Researcher: The target is a phage Gp13 family protein from Herbiconiux daphne, possibly just one domain of it.

Target sequence: MIIRKATTEDVEQFSIHICDEDVEEFNAREPNRDLRETLLSHLDDNSVVCVDEEGFVYAYGGHLEGEHQDGACWFLTSRHLTDASLMIKLKVTRLIKQHAEKLLQTYPFLWNYVWSGNTFHKRFLEVIGAVFHYEQPYHSEWTGERFDLFIIGGGK

Starting minibinder: MSSFSNLNGKERAVVLFLSMWIPMKASQAPEIARIASEYLDNSDDEDDDEELARAVRRILEVLERDQ

Here is the predicted structure of the unmutated complex.
Amino acid sequence: MIIRKATTEDVEQFSIHICDEDVEEFNAREPNRDLRETLLSHLDDNSVVCVDEEGFVYAYGGHLEGEHQDGACWFLTSRHLTDASLMIKLKVTRLIKQHAEKLLQTYPFLWNYVWSGNTFHKRFLEVIGAVFHYEQPYHSEWTGERFDLFIIGGGK
Amino acid sequence: MSSFSNLNGKERAVVLFLSMWIPMKASQAPEIARIASEYLDNSDDEDDDEELARAVRRILEVLERDQ
């Protein structure tokens, strides 16, 4: 099992198996979007997947370089991870954590916003080293749903 | 069980996360959190299939002891 650069084929397969919590967040951010097309639109040179030797996609993620040389990071998980063995769950979790640690060698901190209702994802982020900063939420202009800021690294 | 206060912040995050994935008793959670945190905190890039298998075996042993 490894993290490698994402392909179009990886994202198409992932769009079928994205976990329910991440679909709910996708819709909480903005309604009436095509999930597959939106996931493909995030595919760039910084996009990665966590895959097994059979090509099974457990996670899809990446990062964007901000105007201040910070890293806006993101990842989504597959229902196959939810249904996977404890061995796969731990390995995938460590691989994602290590990828974030590698990015911190380039960026002073990583950040993003997570839907307030995505408890699973928030717990995952905390294991990876995220700290939530609830004083700076934003609300979707389409749904009114609250999104909470997390920061990985930086110490601030 | 108030013994969750004996976990450091990382271990507490790990047990809360893992309990969403696998059922465990409150009495099992502190030991599982330590085993999982040790595995997850290793930043070495080396392939650690033996380390992973050992962590999984230890966690499964804890899950089975009180059955």

Modeller: All the structures and effects discussed here come from computed predictions, not measurements.

Researcher: What does E51F/I59E do, in the binder's third helix?

Modeller: It is strongly disfavored by the calculation. In the starting design, E51 forms a salt bridge with target R94, and I59 rests against target L86. The mutant has no reliable pose, but losing a charge pair and putting a carboxylate beside a leucine could both hurt.

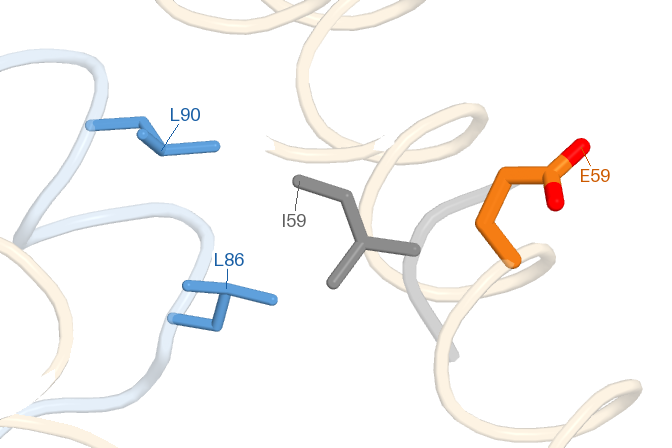
I59E near target L86 and L90, overlaid on the earlier pose, with the old side chain gray, the new one orange and target residues blue. Here and below, any dashes link polar atoms that lie close in one sampled model; the text counts only contacts that most of the models share.

Researcher: And V14I/L16M/M20Y in the first helix, with S43V in a loop?

Modeller: The predicted effect is strongly negative. Binder V14 originally meets target V127, L16 meets R123, and M20 lies against T119, F120 and R123, while S43 has no consistent partner. Tyrosine may fit poorly where flexible methionine sat, though the mutant cannot be placed confidently enough to tell.

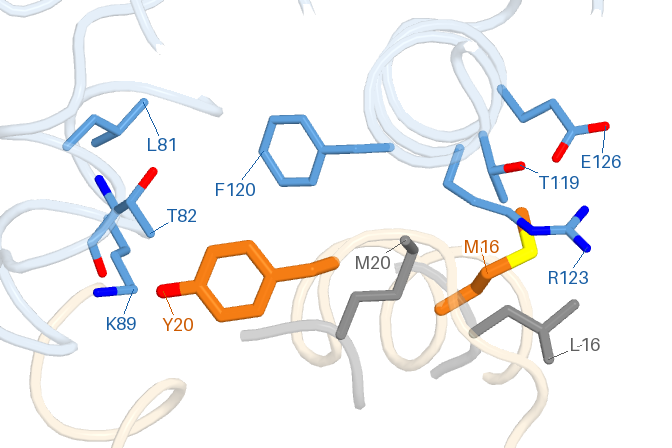
M20Y and L16M overlaid on the earlier pose, near target T119, F120 and R123.

Researcher: What about F17L/M20D/W21F in the first helix and N42A in the second?

Modeller: This mutant is expected to be a weaker binder. Leucine at 17 keeps phenylalanine's target partners, F120, R123, F124 and V127. D20 pairs with target R123 but leaves T119, and F21 gives up target L81 and F124. A42 gains a backbone hydrogen bond to target R94 as Y39 loses one. Reduced nonpolar contact may outweigh the new charge pairing.

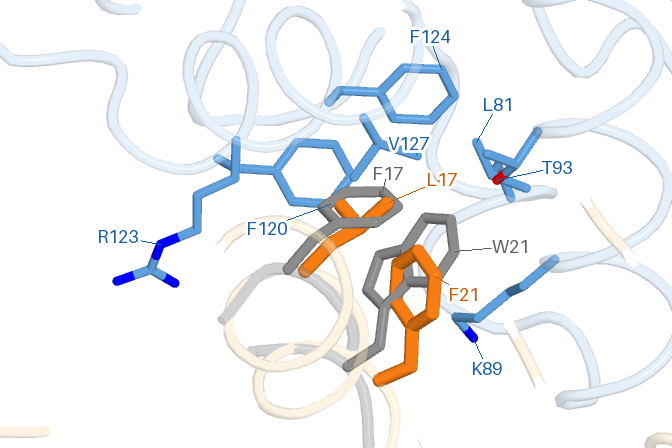
F17L and W21F beside target L81, K89, F120 and F124.

Researcher: How does A13N/E51D fare, in the first and third helices?

Modeller: It is predicted to strengthen binding, and becomes the working design. N13 sits against target E126, as alanine did, and its amide can hydrogen-bond to that backbone. The shorter D51 lets go of target R94, but binder D45 now pairs with that arginine and hydrogen-bonds to Q98. Binder N42 adds a backbone hydrogen bond to R94. Either mutation could be responsible.

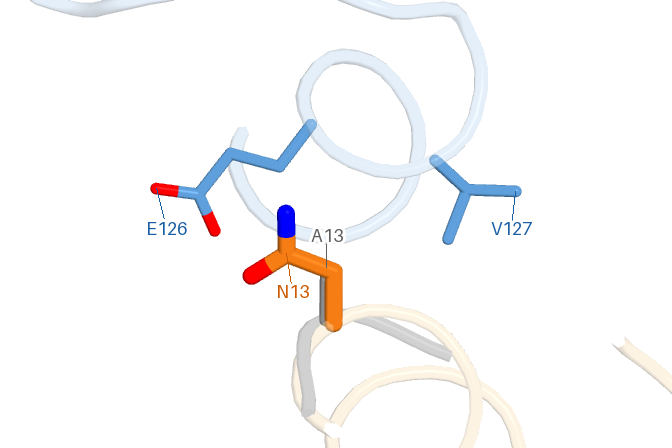
A13N beside target E126 and V127.

Researcher: Next is W21F/D41F, in the first and second helices.

Modeller: The calculation favors it, so both mutations join the working design. F21 touches fewer target residues than tryptophan, keeping K89. F41 trades a salt bridge with target K97 for packing, probably along the lysine's hydrocarbon stem. Binder L40 also reaches target L90, and D48 reaches K91. Other contacts disappear, so the source of the gain is uncertain.

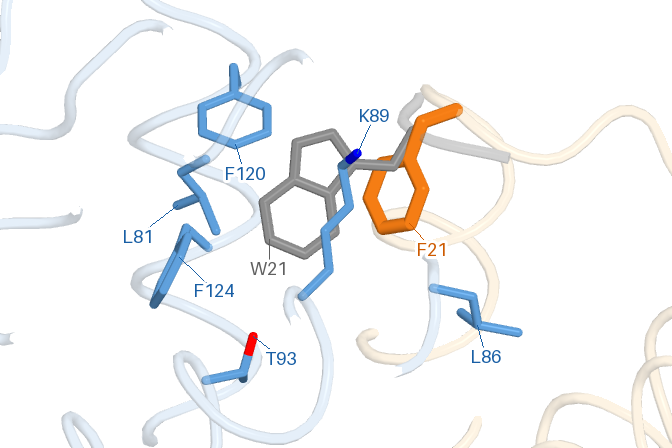
W21F among target L81, K89, F120 and F124.

Researcher: What happens with N13T/L40W, in those same helices?

Modeller: Predicted binding is about the same, and neither is kept. T13 touches target E126 and V127 but lacks asparagine's hydrogen bond. W40 retains leucine's target partners L90, T93 and R94, adds V127, and hydrogen-bonds to the L90 backbone. There seems to be room for a large ring here, although gains and losses may cancel.

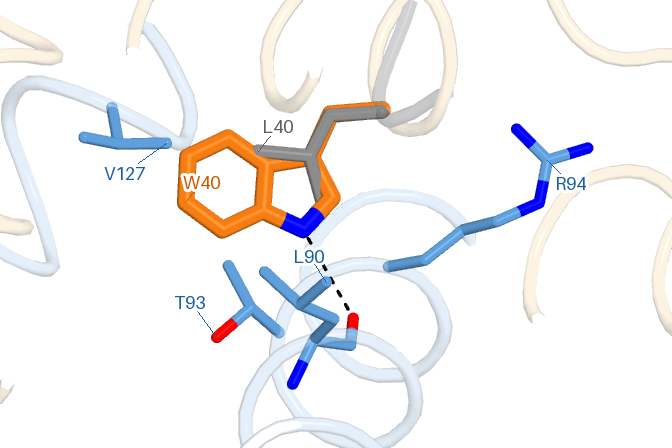
L40W beside target L90, T93, R94 and V127.

Researcher: And N13R/L40E/D45T/I59E, spread across the binder?

Modeller: It is far less likely to bind, by the model, which finds no dependable pose. The mutations remove N13's hydrogen bond to target E126 and D45's charge pairing with R94. They also put acids where L40 and I59 cover target L90 and L86. Burying those charges is plausibly costly.

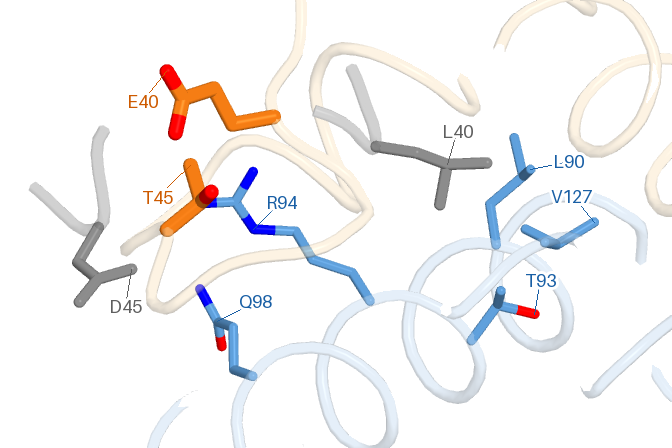
L40E and D45T overlaid on the earlier pose, near target L90, T93, R94 and Q98.

Researcher: What about F17L in the first helix, S37A/L40V in the second, and D47N in the following loop?

Modeller: The predicted effect is positive, and all four enter the working design. L17 preserves the contacts with target F120, R123, F124 and V127. The smaller V40 lies against target T93 and K97, while binder L18 reaches L90 and F21 reaches L81 and T82. Positions 37 and 47 stay off the interface. Smaller side chains may let the helices settle better, but F17L also appeared in a disfavored mutant, and nothing isolates its effect.

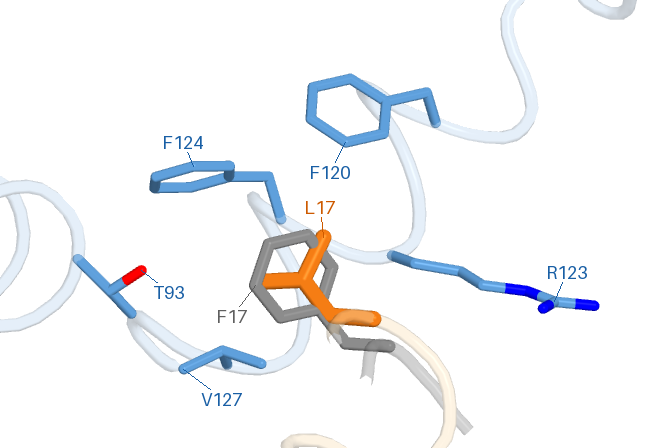
F17L against target F120, R123, F124 and V127.

Researcher: Does S2E/S5E, near the binder's N-terminus, change anything?

Modeller: The calculation is essentially indifferent, so the working design stays. Neither loop position holds a contact with the target, as serine or as glutamate.

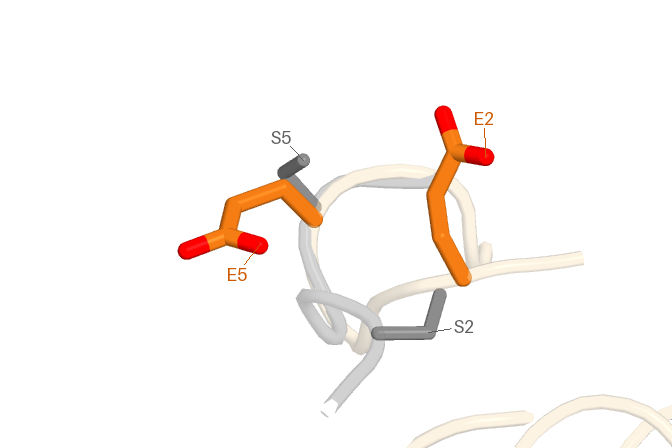
S2E and S5E, with no target residue close enough to draw.

Researcher: How about Y39D/S43Q, in the second helix and the loop after it?

Modeller: It is predicted to weaken binding greatly. Y39 lies against target L90 and R94, with a backbone hydrogen bond to the arginine, whereas D39 only grazes R94. Q43 loses serine's backbone hydrogen bond to R94 too. An acid near this arginine apparently cannot replace the ring's broad packing, though either mutation may contribute.

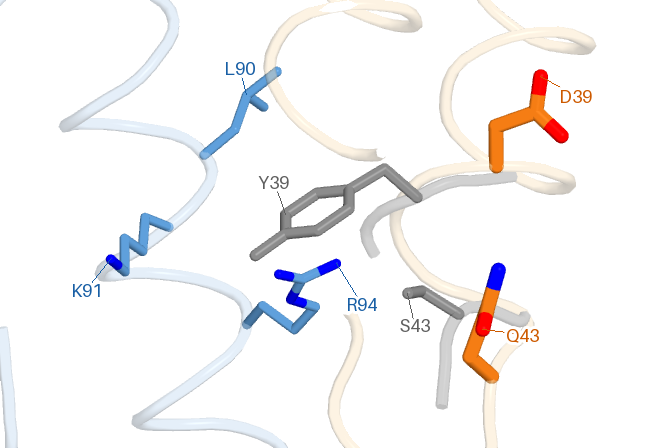
Y39D and S43Q near target L90, K91 and R94.

Researcher: And L16F/A36R/F41H/L52I, across all three helices?

Modeller: A much weaker binder is expected, with no trustworthy pose. In the working design, L16 has a backbone hydrogen bond to target R123, and A36 skims L90. F41 covers target K97 and V127, and L52 covers M87, L90 and K91. A long, charged arginine beside L90 is one suspect among the four.

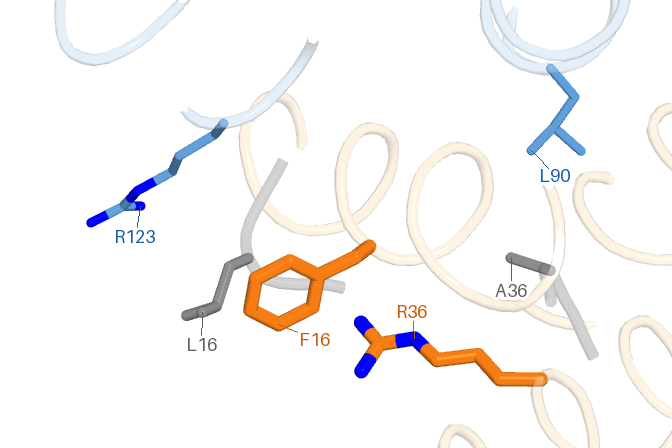
L16F and A36R overlaid on the earlier pose, near target L90 and R123.

Researcher: What does N42A/D48E do, in the second and third helices?

Modeller: The predicted effect is neutral, and it is not adopted. D48 pairs with both target K91 and R94, while the longer E48 keeps only K91. A42 brushes R94, and backbone hydrogen bonds to that arginine shift from binder V40 and S43 to D44. This stretch seems able to hold R94 in several ways.

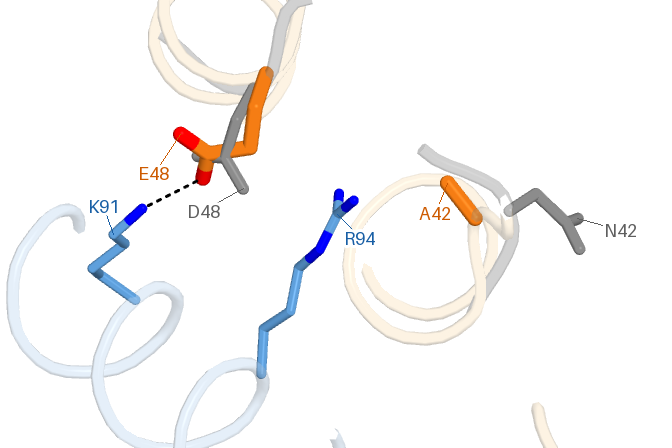
D48E and N42A near target K91 and R94.

Researcher: And V14T in the first helix with S43A in the loop?

Modeller: Predicted binding hardly moves, so the working design stands. Position 14 only grazes target V127 either way. A43 packs against target R94 and keeps the backbone hydrogen bond, which suggests that serine's hydroxyl is dispensable.

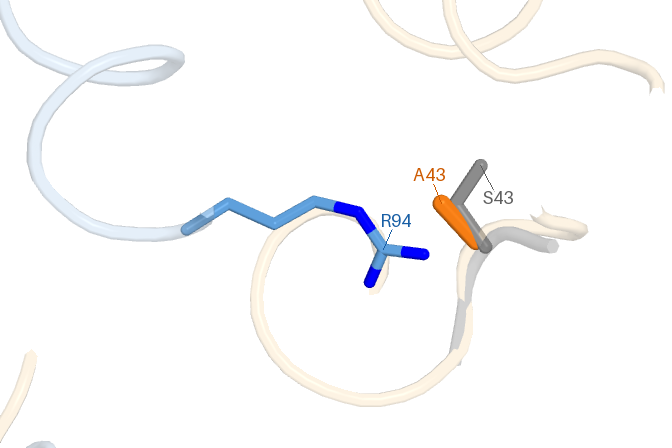
S43A beside target R94.

Researcher: What about M20I/D45S, in that same helix and loop?

Modeller: The calculation disfavors it heavily. I20 retains target F120 and R123 but misses T119, which the longer methionine reaches. S45 gives up aspartate's salt bridge to target R94 and its hydrogen bond to Q98. Both losses could matter.

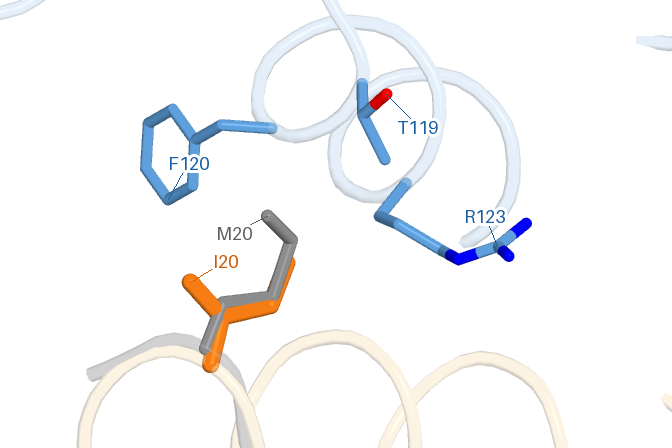
M20I beside target T119, F120 and R123.

Researcher: How does S19Y/F21N fare, in the first helix?

Modeller: The model makes it much less likely to bind. F21 sits among target L81, T82, K89 and F120, whereas N21 merely brushes T82. Y19 loses serine's faint contact with target R123, and binder L17 slips from R123 and V127. A small polar amide probably leaves this largely nonpolar patch unfilled.

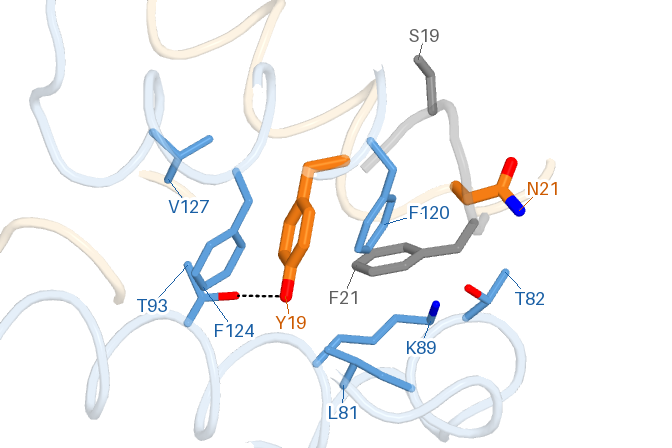
F21N and S19Y, with target residues including L81, T82, K89 and F120.

Researcher: And F21M, paired with L52Q in the third helix?

Modeller: There is little predicted difference, and the working design remains. M21 still meets target L81, K89 and F120, suggesting that a sizeable nonpolar chain can stand in for the ring. Q52 leaves target L90 but stays against M87 and K91 and hydrogen-bonds to the M87 backbone. Binder D49 also gains a salt bridge to K91, perhaps compensating.

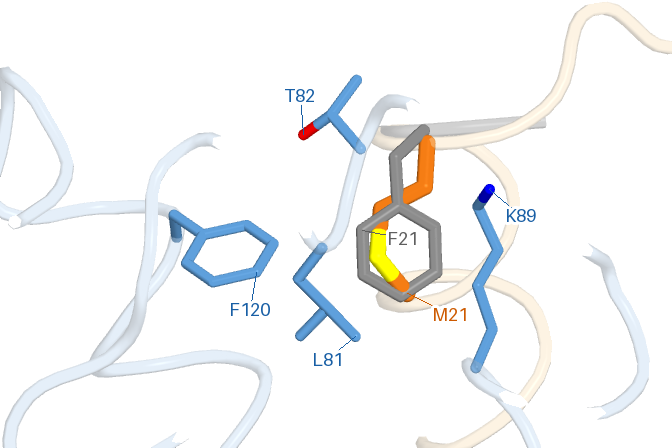
F21M among target L81, T82, K89 and F120.

Researcher: What about L17Y/F21Y/A36G/L60Q, across the three helices?

Modeller: Its predicted effect is negative. Y17 keeps leucine's partners, but Y21 loses target L81 and T82. G36 and Q60 lose contact with target L90 and L86, respectively. Added polarity at nonpolar surfaces may be the cost, and glycine can also destabilize a helix.

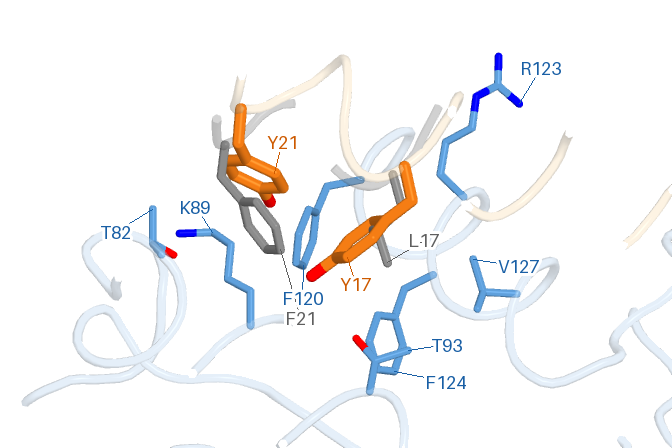
L17Y and F21Y near target T82, K89, F120 and F124.

Researcher: And M20T in the first helix with N47G in the loop?

Modeller: This is predicted to weaken binding. T20 touches target F120 and hydrogen-bonds to R123 but loses T119, while binder F21 slips from L81. Position 47 has no steady partner before or after. That points toward losing methionine's reach, although glycine could also loosen the loop.

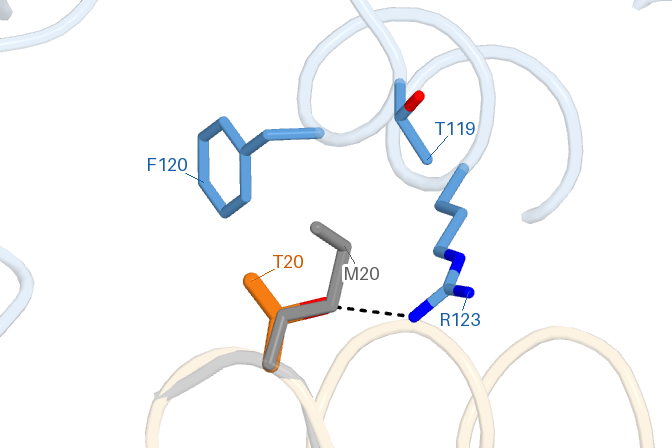
M20T beside target T119, F120 and R123.

Researcher: Which design comes out best overall?

Modeller: The working design, carrying A13N/F17L/W21F/S37A/L40V/D41F/D47N/E51D. It is expected to be a much stronger binder than the start, and its interface is confidently predicted.

Final sequence: MSSFSNLNGKERNVVLLLSMFIPMKASQAPEIARIAAEYVFNSDDENDDEDLARAVRRILEVLERDQ

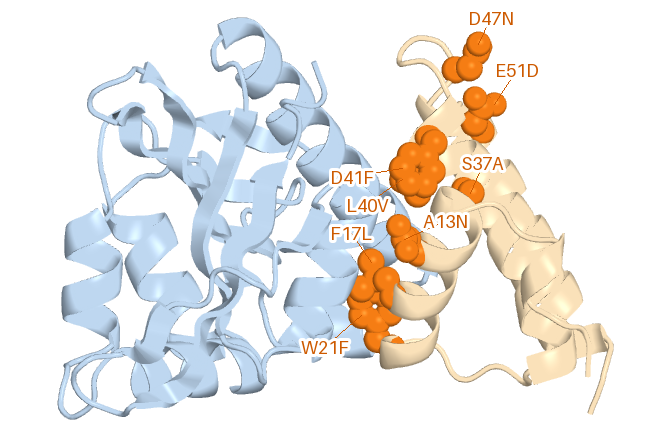
The final complex, with the target pale blue, the binder pale orange and side chains that differ from the start as orange spheres.

Researcher: What does this target want from a binder?

Modeller: The predictions favor nonpolar coverage of its helices with polar contacts alongside, though every mutant combines changes, so individual preferences are inferences.

On the binder's first helix, they favor leucine at 17 against target F120, F124 and V127, methionine at 20 reaching T119, and phenylalanine or methionine at 21 by L81 and K89. Asparagine at 13 offers a hydrogen bond to target E126, though threonine seems tolerated.

On the second helix, they favor tyrosine at 39 over target L90 and R94, a hydrophobic residue such as valine at 40, and phenylalanine at 41 against K97. Acids at binder 45 and 48 complement target R94 and K91, while binder L52, V56, I59 and L60 cover the patch around target L86 and M87.

The calculation disfavors mutants that put acids at binder 39, 40 or 59, replace M20, place a polar residue at 21, or remove the charge at 45. Those are the changes to avoid, especially where they give up nonpolar packing.